A binder to this site on an HTH cro/C1-type domain-containing protein faced a problem of mixed chemistry: covering a patch of leucine, methionine and phenylalanine while accommodating the charged lysine and glutamate beside it.

Target sequence: MNSLAPYLDELKKMKELGSDAELARFLGVSRTHISQIRSGIHMGELLCFELALMLKRKPIELLALNRAIRSKDSRLKRYWLDIHSQCMAK

Starting nanobody: QVQLVESGGGSVQAGGSLRLSCAASGKNLSNYTIGWFRQAPGKEREGVAALSWDLITTYYADSVKGRFTVSLDNAKNTVYLQMNSLKPEDTALYYCAALRGIRFSFSAPESEFYWGQGTQVTVSA

Structure prediction before any mutation:
Amino acid sequence: MNSLAPYLDELKKMKELGSDAELARFLGVSRTHISQIRSGIHMGELLCFELALMLKRKPIELLALNRAIRSKDSRLKRYWLDIHSQCMAK
Amino acid sequence: QVQLVESGGGSVQAGGSLRLSCAASGKNLSNYTIGWFRQAPGKEREGVAALSWDLITTYYADSVKGRFTVSLDNAKNTVYLQMNSLKPEDTALYYCAALRGIRFSFSAPESEFYWGQGTQVTVSA
Repeated sequence: MNSLAPYLDELKKMKELGSDAELARFLGVSRTHISQIRSGIHMGELLCFELALMLKRKPIELLALNRAIRSKDSRLKRYWLDIHSQCMAK
Repeated sequence: QVQLVESGGGSVQAGGSLRLSCAASGKNLSNYTIGWFRQAPGKEREGVAALSWDLITTYYADSVKGRFTVSLDNAKNTVYLQMNSLKPEDTALYYCAALRGIRFSFSAPESEFYWGQGTQVTVSA
């Protein structure tokens, strides 16, 4: 998993948001920001934390993936991906 | 669509307390932030307090901070405004309002809110 897009899709379903335009308005961000996240760019840490709370997930699940996405060093990226995978396996 | 029903307004002497209730009904209430506005005669409507339903984040206007508390009873789908140490300057028509999203903005266009009917609060000296 190399983007937070699946979590955005889950929120859209949960909140009955019919488009990325509606999702952007709901989150208080631009449509461009939603597109960037879908293309594999990280989101801001506060928004990522709030997304996890709304999805009723432990924040570390989403924060770990978000940190992996922004990591340039392959060892650090693997560390965060391993943490994310542990949250998914539970 | 959200419907809001307010209660708890009335007359009280300065220094007294009142609790306003805003009972919400409708689909997907957790998608909303609920706020309180007030409007005194001859003045513009002003934001008082707000609470995001899902995130439980609160905001207060400076003029009421420390005296007013907003809270949510999720089991009853009701937002409360507890008003303590009331002053004559708090005399106003109080509205609850719902705005879709995780951020409440008191400056959003009035057409984006779902409004209650308002409840009068009168504080006598």

All structures and binding outcomes here were computed, not measured. Numbering is sequential along each chain, not by antibody convention. Each mutant was made from the best binder so far, called the template.

## Mutant 1

The edits were N to I at position 28, L to Q at position 55 and R to F at position 103. N28 had hydrogen-bonded to target E16, L55 had rested against target E50, L53 and M54, and R103 had formed a salt bridge with E50. The combination was predicted to be highly detrimental to binding. No reliable binding mode emerged, and no single edit could be blamed.

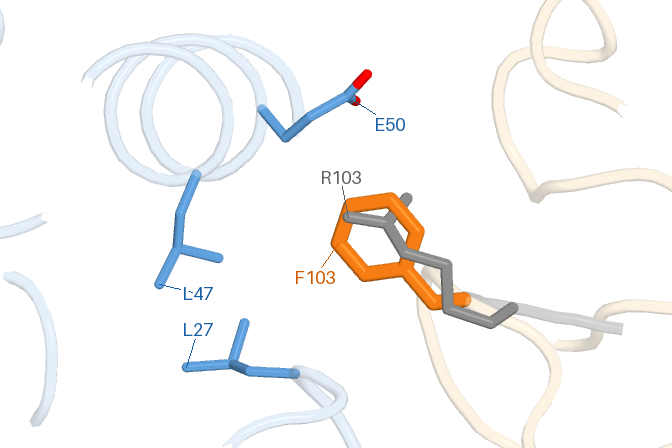
R to F at position 103 (old side chain gray, new orange), with target L27, L47 and E50 (blue). Each close-up shows one of several predicted models, with close polar atoms joined by dashes; the description keeps to bonds found in a majority of the models.

## Mutant 2

I to G at position 56 altered a CDR2 residue with no lasting target contact. The edit was expected to leave the nanobody better able to bind, and it entered the template. Glycine made no lasting contact either, so the contacts did not explain the gain.

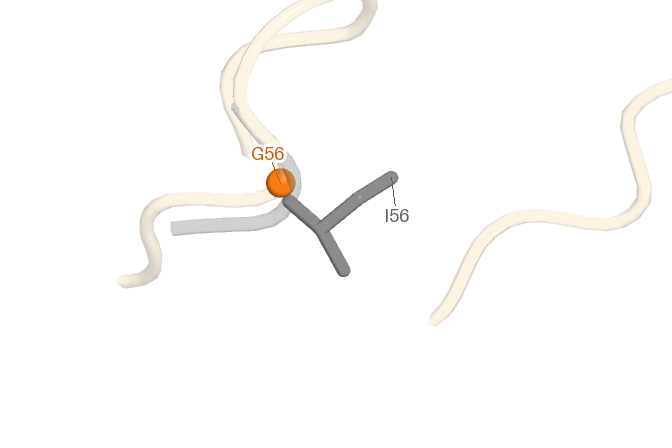
I to G at position 56, with no target residue near enough to draw.

## Mutant 3

This mutant combined S to A at position 30, I to L at position 102 and R to K at position 103. S30 had hydrogen-bonded to target K15, and R103 had paired with target E50. I102 had lain against target F26, L27 and M54, its backbone hydrogen-bonded to that of F26. The edits sharply lowered predicted affinity. Although each was chemically modest, together they left no dependable complex.

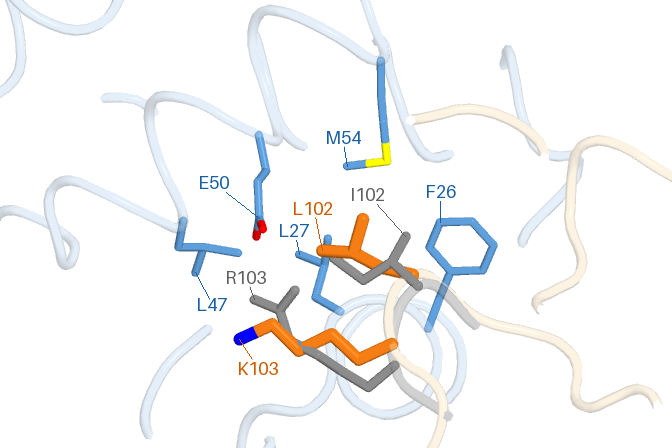
I to L at position 102 and R to K at position 103, near target F26, L27, E50 and M54.

## Mutant 4

L to D at position 55 replaced the CDR2 leucine lying against target E50, L53 and M54. It made for a far worse predicted binder, with no settled orientation. Aspartate probably suited neither the nonpolar surface nor the negative charge of E50.

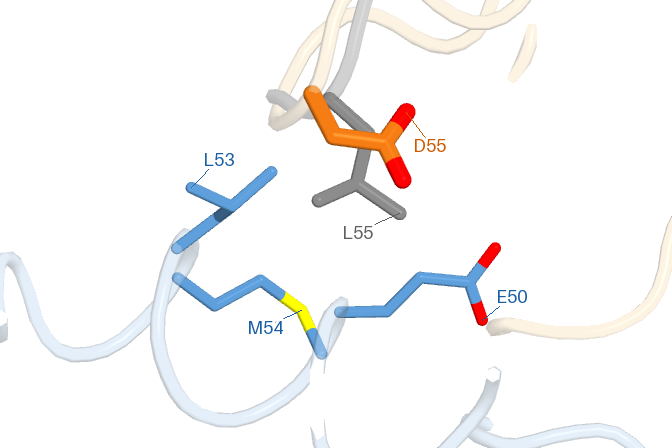
L to D at position 55, overlaid on the template's pose, with target E50, L53 and M54.

## Mutant 5

S to T at position 30 changed the CDR1 serine that hydrogen-bonded to target K15. Computed affinity was about level with the template, which was retained. Threonine only grazed K15, suggesting that the hydrogen bond contributed little.

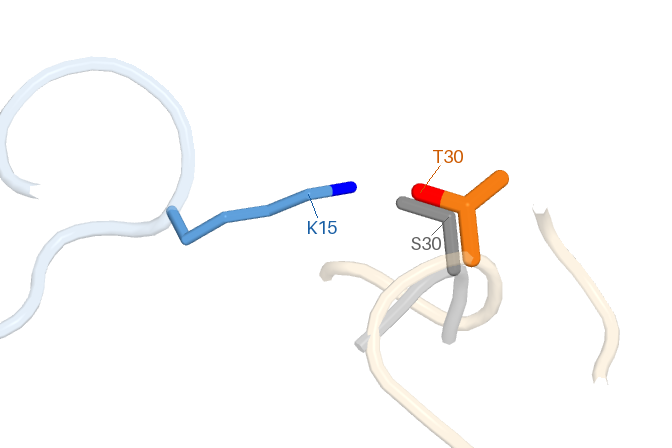
S to T at position 30, beside target K15.

## Mutant 6

The edits were L to I at position 55, I to R at position 102 and R to Y at position 103. The first two residues had covered the target's nonpolar patch, and the third had paired with target E50. The model gave much weaker binding and no trustworthy arrangement. Charge on a nonpolar surface and the loss of a salt bridge were both plausible costs.

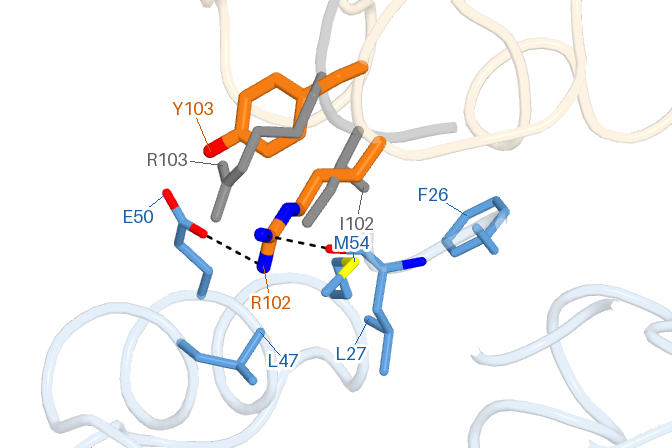
I to R at position 102 and R to Y at position 103, near target F26, L27, E50 and M54.

## Mutant 7

I to V at position 102 shortened the CDR3 side chain touching target F26, L27 and M54. The edit was predicted to harm binding. Valine kept the backbone bond and packing with F26 but no longer reached L27 or M54. That loss apparently outweighed a new hydrogen bond from binder R103 to the backbone of target L27.

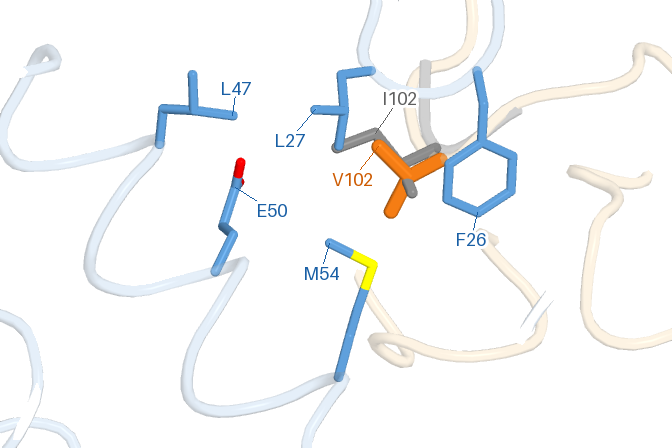
I to V at position 102, with target F26, L27 and M54.

## Mutant 8

D to W at position 54 replaced an aspartate that, in the template, formed salt bridges with target K15 and K56. The mutant was expected to be less able to bind. Tryptophan lay against target L53 and M54, which binder L55 ceased to touch. Binder R103 gained a hydrogen bond to the target backbone at L27, while binder N31 lost one at K15. The ring seemed to sacrifice ion pairs for a surface already covered.

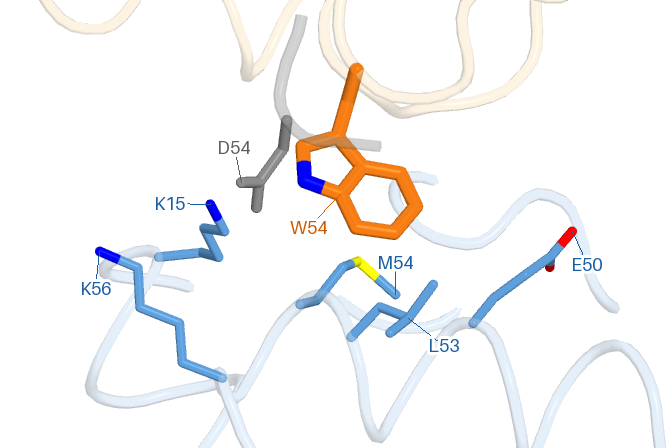
D to W at position 54, among target K15, L53, M54 and K56.

## Mutant 9

I to L at position 102, now alone, moved the branch of the side chain contacting target F26, L27 and M54. This lowered predicted affinity. Leucine kept all three contacts and the backbone bond, although binder D54 lost its salt bridge to target K56. A subtle difference in fit may have mattered, but the contacts gave no clear explanation.

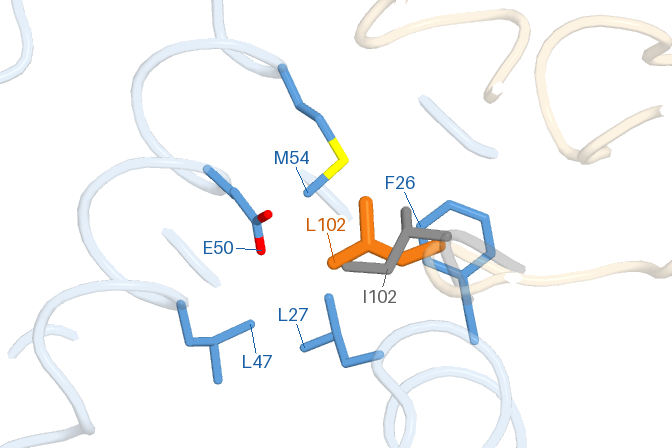
I to L at position 102, with target F26, L27 and M54.

## Mutant 10

G to F at position 101 added a ring where glycine had just brushed target F26. It made for a much poorer binder in the prediction, which could not place the nanobody reliably. Glycine may have allowed a CDR3 conformation or close approach that a side chain hindered.

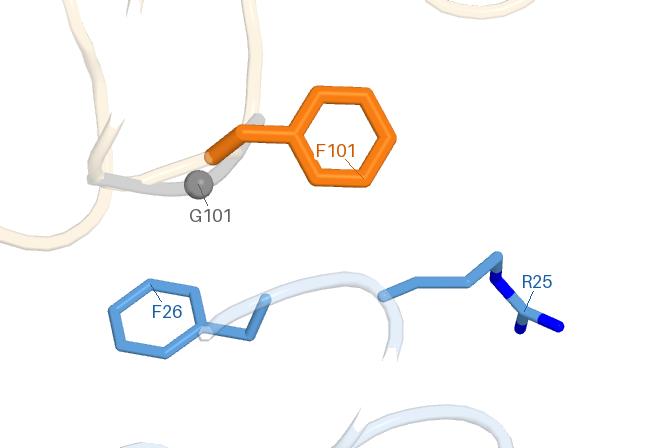
G to F at position 101, near target R25 and F26.

## Mutant 11

S to T at position 30 accompanied L to P at position 55 and G to N at position 101. On the target, S30 had bonded to K15, L55 had touched E50, L53 and M54, and G101 had grazed F26. The mutant showed a large loss in computed affinity and no well-defined interface. Since the threonine had been tolerated alone, the other edits were likelier causes.

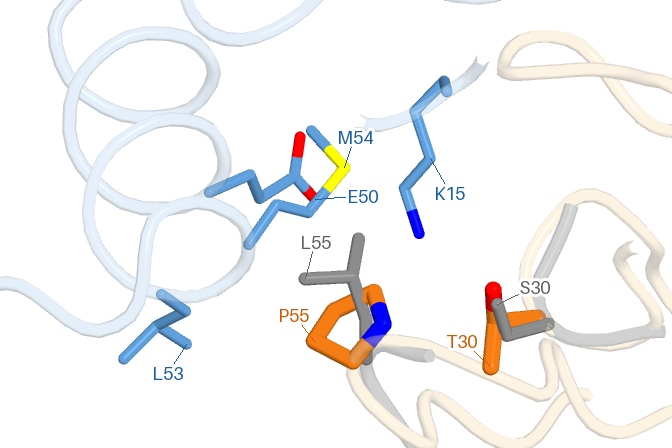
L to P at position 55 and S to T at position 30, overlaid on the template's pose, with target K15, E50, L53 and M54.

## Mutant 12

L to H at position 55 put a polar ring where leucine had met target E50, L53 and M54. It produced far weaker predicted binding. Histidine found no stable contact, binder N31 lost its bond to the backbone of target K15, and binder D54 lost both salt bridges. Leucine had probably anchored these surrounding interactions.

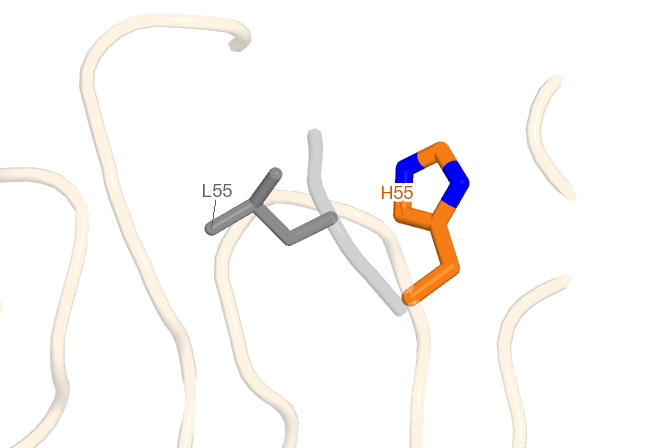
L to H at position 55, with the template overlaid on the mutant's pose and no target residue near enough to draw.

## Mutant 13

L to N at position 55 exchanged the leucine against target E50, L53 and M54 for an amide of similar shape. The edit was predicted to be severely detrimental to binding, and no credible complex formed. Because asparagine is uncharged, the result implied a need for nonpolar character beyond simply avoiding repulsion.

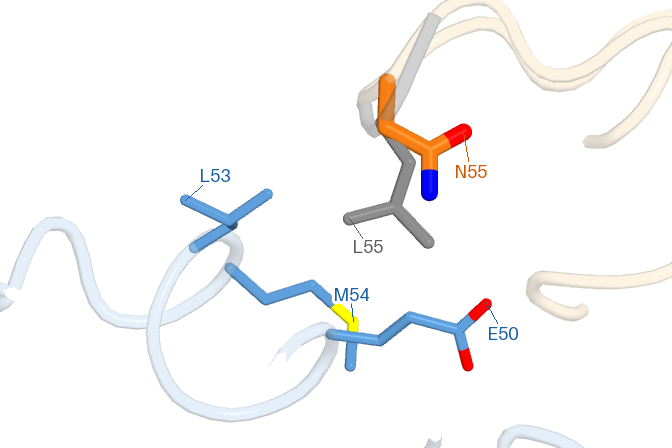
L to N at position 55, with target E50, L53 and M54.

## Mutant 14

G to W at position 101 replaced the glycine that skimmed target F26. The nanobody was expected to bind less well. Tryptophan leaned on target R25, binder R100 bonded to the backbone of target E16, and binder R103 touched target G28, but binder N31 lost contact with F26. The new contacts perhaps offset part of the cost of losing glycine, making this ring less damaging than phenylalanine.

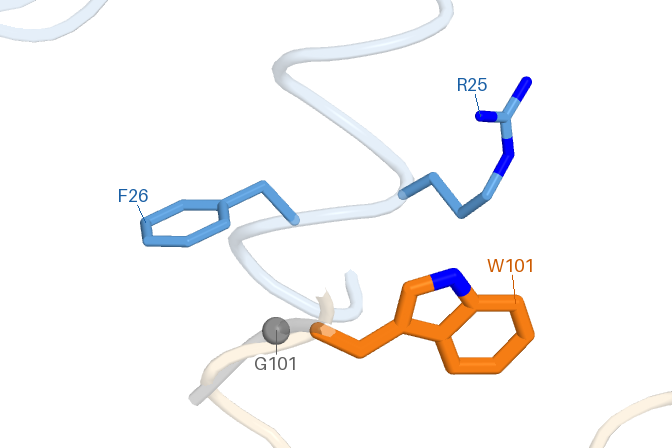
G to W at position 101, near target R25 and F26.

## Mutant 15

The edits were N to T at position 28, G to N at position 101 and I to L at position 102. In the template, N28 and G101 had lightly touched target E16 and F26, respectively, while I102 had engaged target F26, L27 and M54. Modelled affinity fell steeply, and the binding mode was unresolved. The leucine had cost less alone, suggesting that at least one other edit contributed.

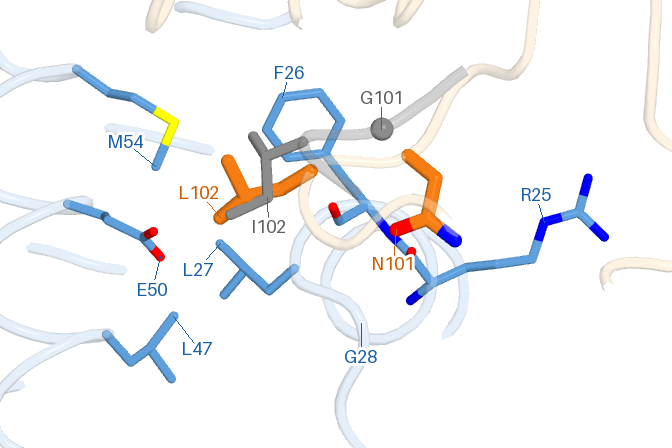
I to L at position 102 and G to N at position 101, near target R25, F26, L27 and M54.

## Mutant 16

S to R at position 30 replaced a hydrogen-bond partner of target K15. It made for an essentially unchanged predicted binder, and the template stood. Arginine approached the like charge of target K56, binder D54 lost its bridge to K56, and binder N31 lost its bond to K15. New packing of binder R100 against target F26 may have compensated.

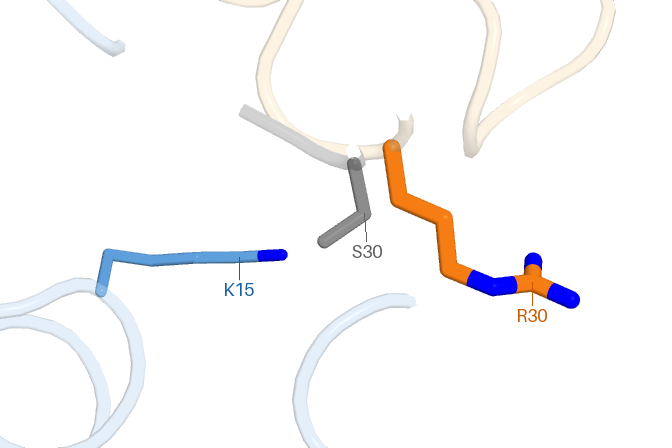
S to R at position 30, beside target K15.

## Mutant 17

R to L at position 100 changed a CDR3 residue that made only glancing contact with target K15, E16 and L17 in the template. The mutant gained predicted affinity and became the template. Leucine settled against target R25, although binder D54 lost its bridge to target K56. Trading a positive charge for packing near the target's basic residues plausibly helped.

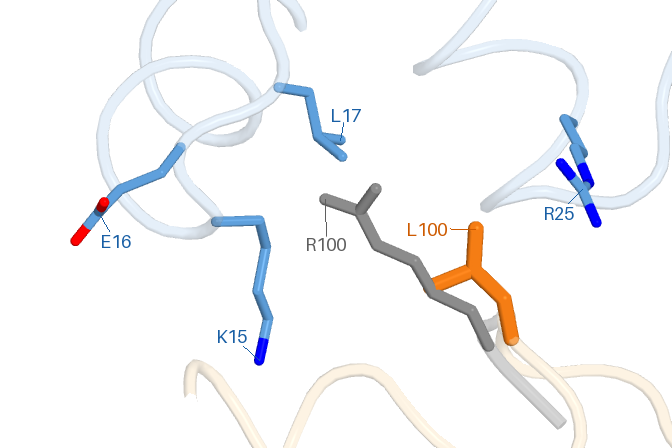
R to L at position 100, with target K15, E16, L17 and R25.

## Mutant 18

S to N at position 52 came with L to M at position 100 and F to L at position 113. Only L100 had touched the target consistently, at R25. The edits produced tighter predicted binding, and all were kept. Methionine lay against target F26, while the other two positions still lacked persistent contacts. A flexible thioether suits an aromatic neighbour, but its contribution was not isolated.

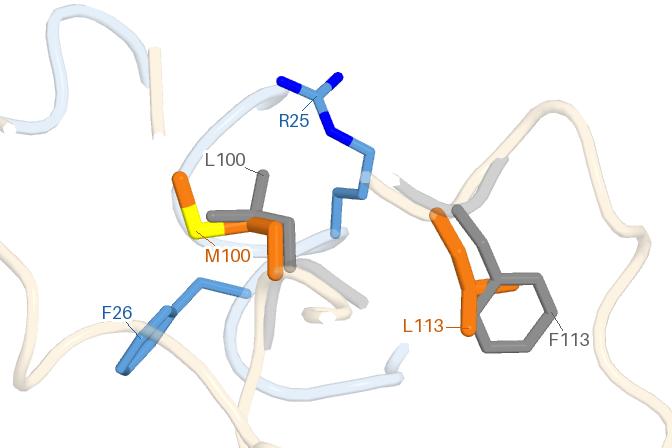
L to M at position 100 and F to L at position 113, with target R25 and F26.

## Mutant 19

G to A at position 101 added a methyl group where glycine had grazed target F26. The edit was predicted to be detrimental to binding. Alanine pressed against F26, but binder N31 lost its contact there and binder S30 lost its bond to target K15. Even a small side chain seemed to disturb the seating of CDR1.

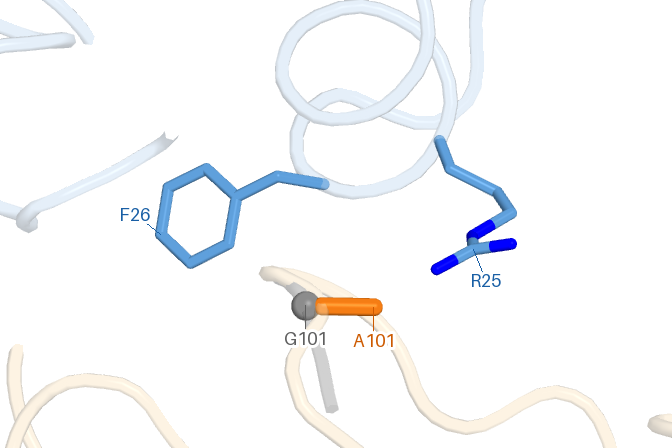
G to A at position 101, near target R25 and F26.

## The resulting design

Mutant 18 was the best overall and was predicted to bind far better than the starting nanobody. It carried S to N at position 52, I to G at position 56, R to M at position 100 and F to L at position 113.

Final sequence: QVQLVESGGGSVQAGGSLRLSCAASGKNLSNYTIGWFRQAPGKEREGVAALNWDLGTTYYADSVKGRFTVSLDNAKNTVYLQMNSLKPEDTALYYCAALMGIRFSFSAPESELYWGQGTQVTVSA

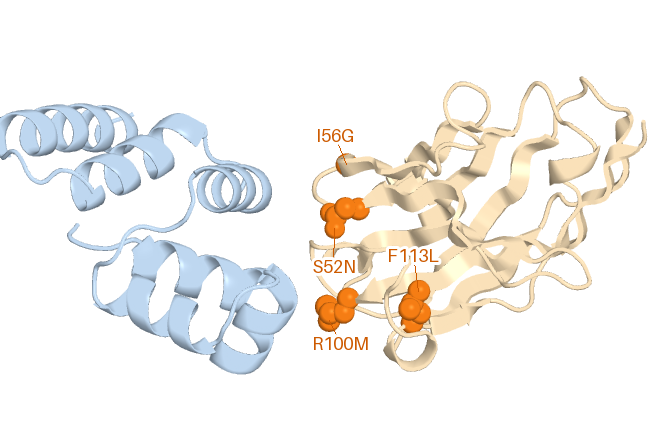
The final complex, with the target pale blue, the binder pale orange and side chains differing from the start as orange spheres.

The predictions favored two aliphatic anchors: binder L55 against target E50, L53 and M54, and binder I102 against target F26, L27 and M54, with a backbone bond to F26. Around them, binder D54 and R103 paired with target K15 and E50, respectively, and binder N31 bonded to the K15 backbone, although N31 was never edited and R103 never alone. The preferred binder also had a nonpolar side chain at position 100 and glycine at positions 56 and 101, while position 30 tolerated threonine or arginine. The predictions argued against polar residues at 55, tryptophan at 54, added side chains at 101, and even valine or leucine at 102.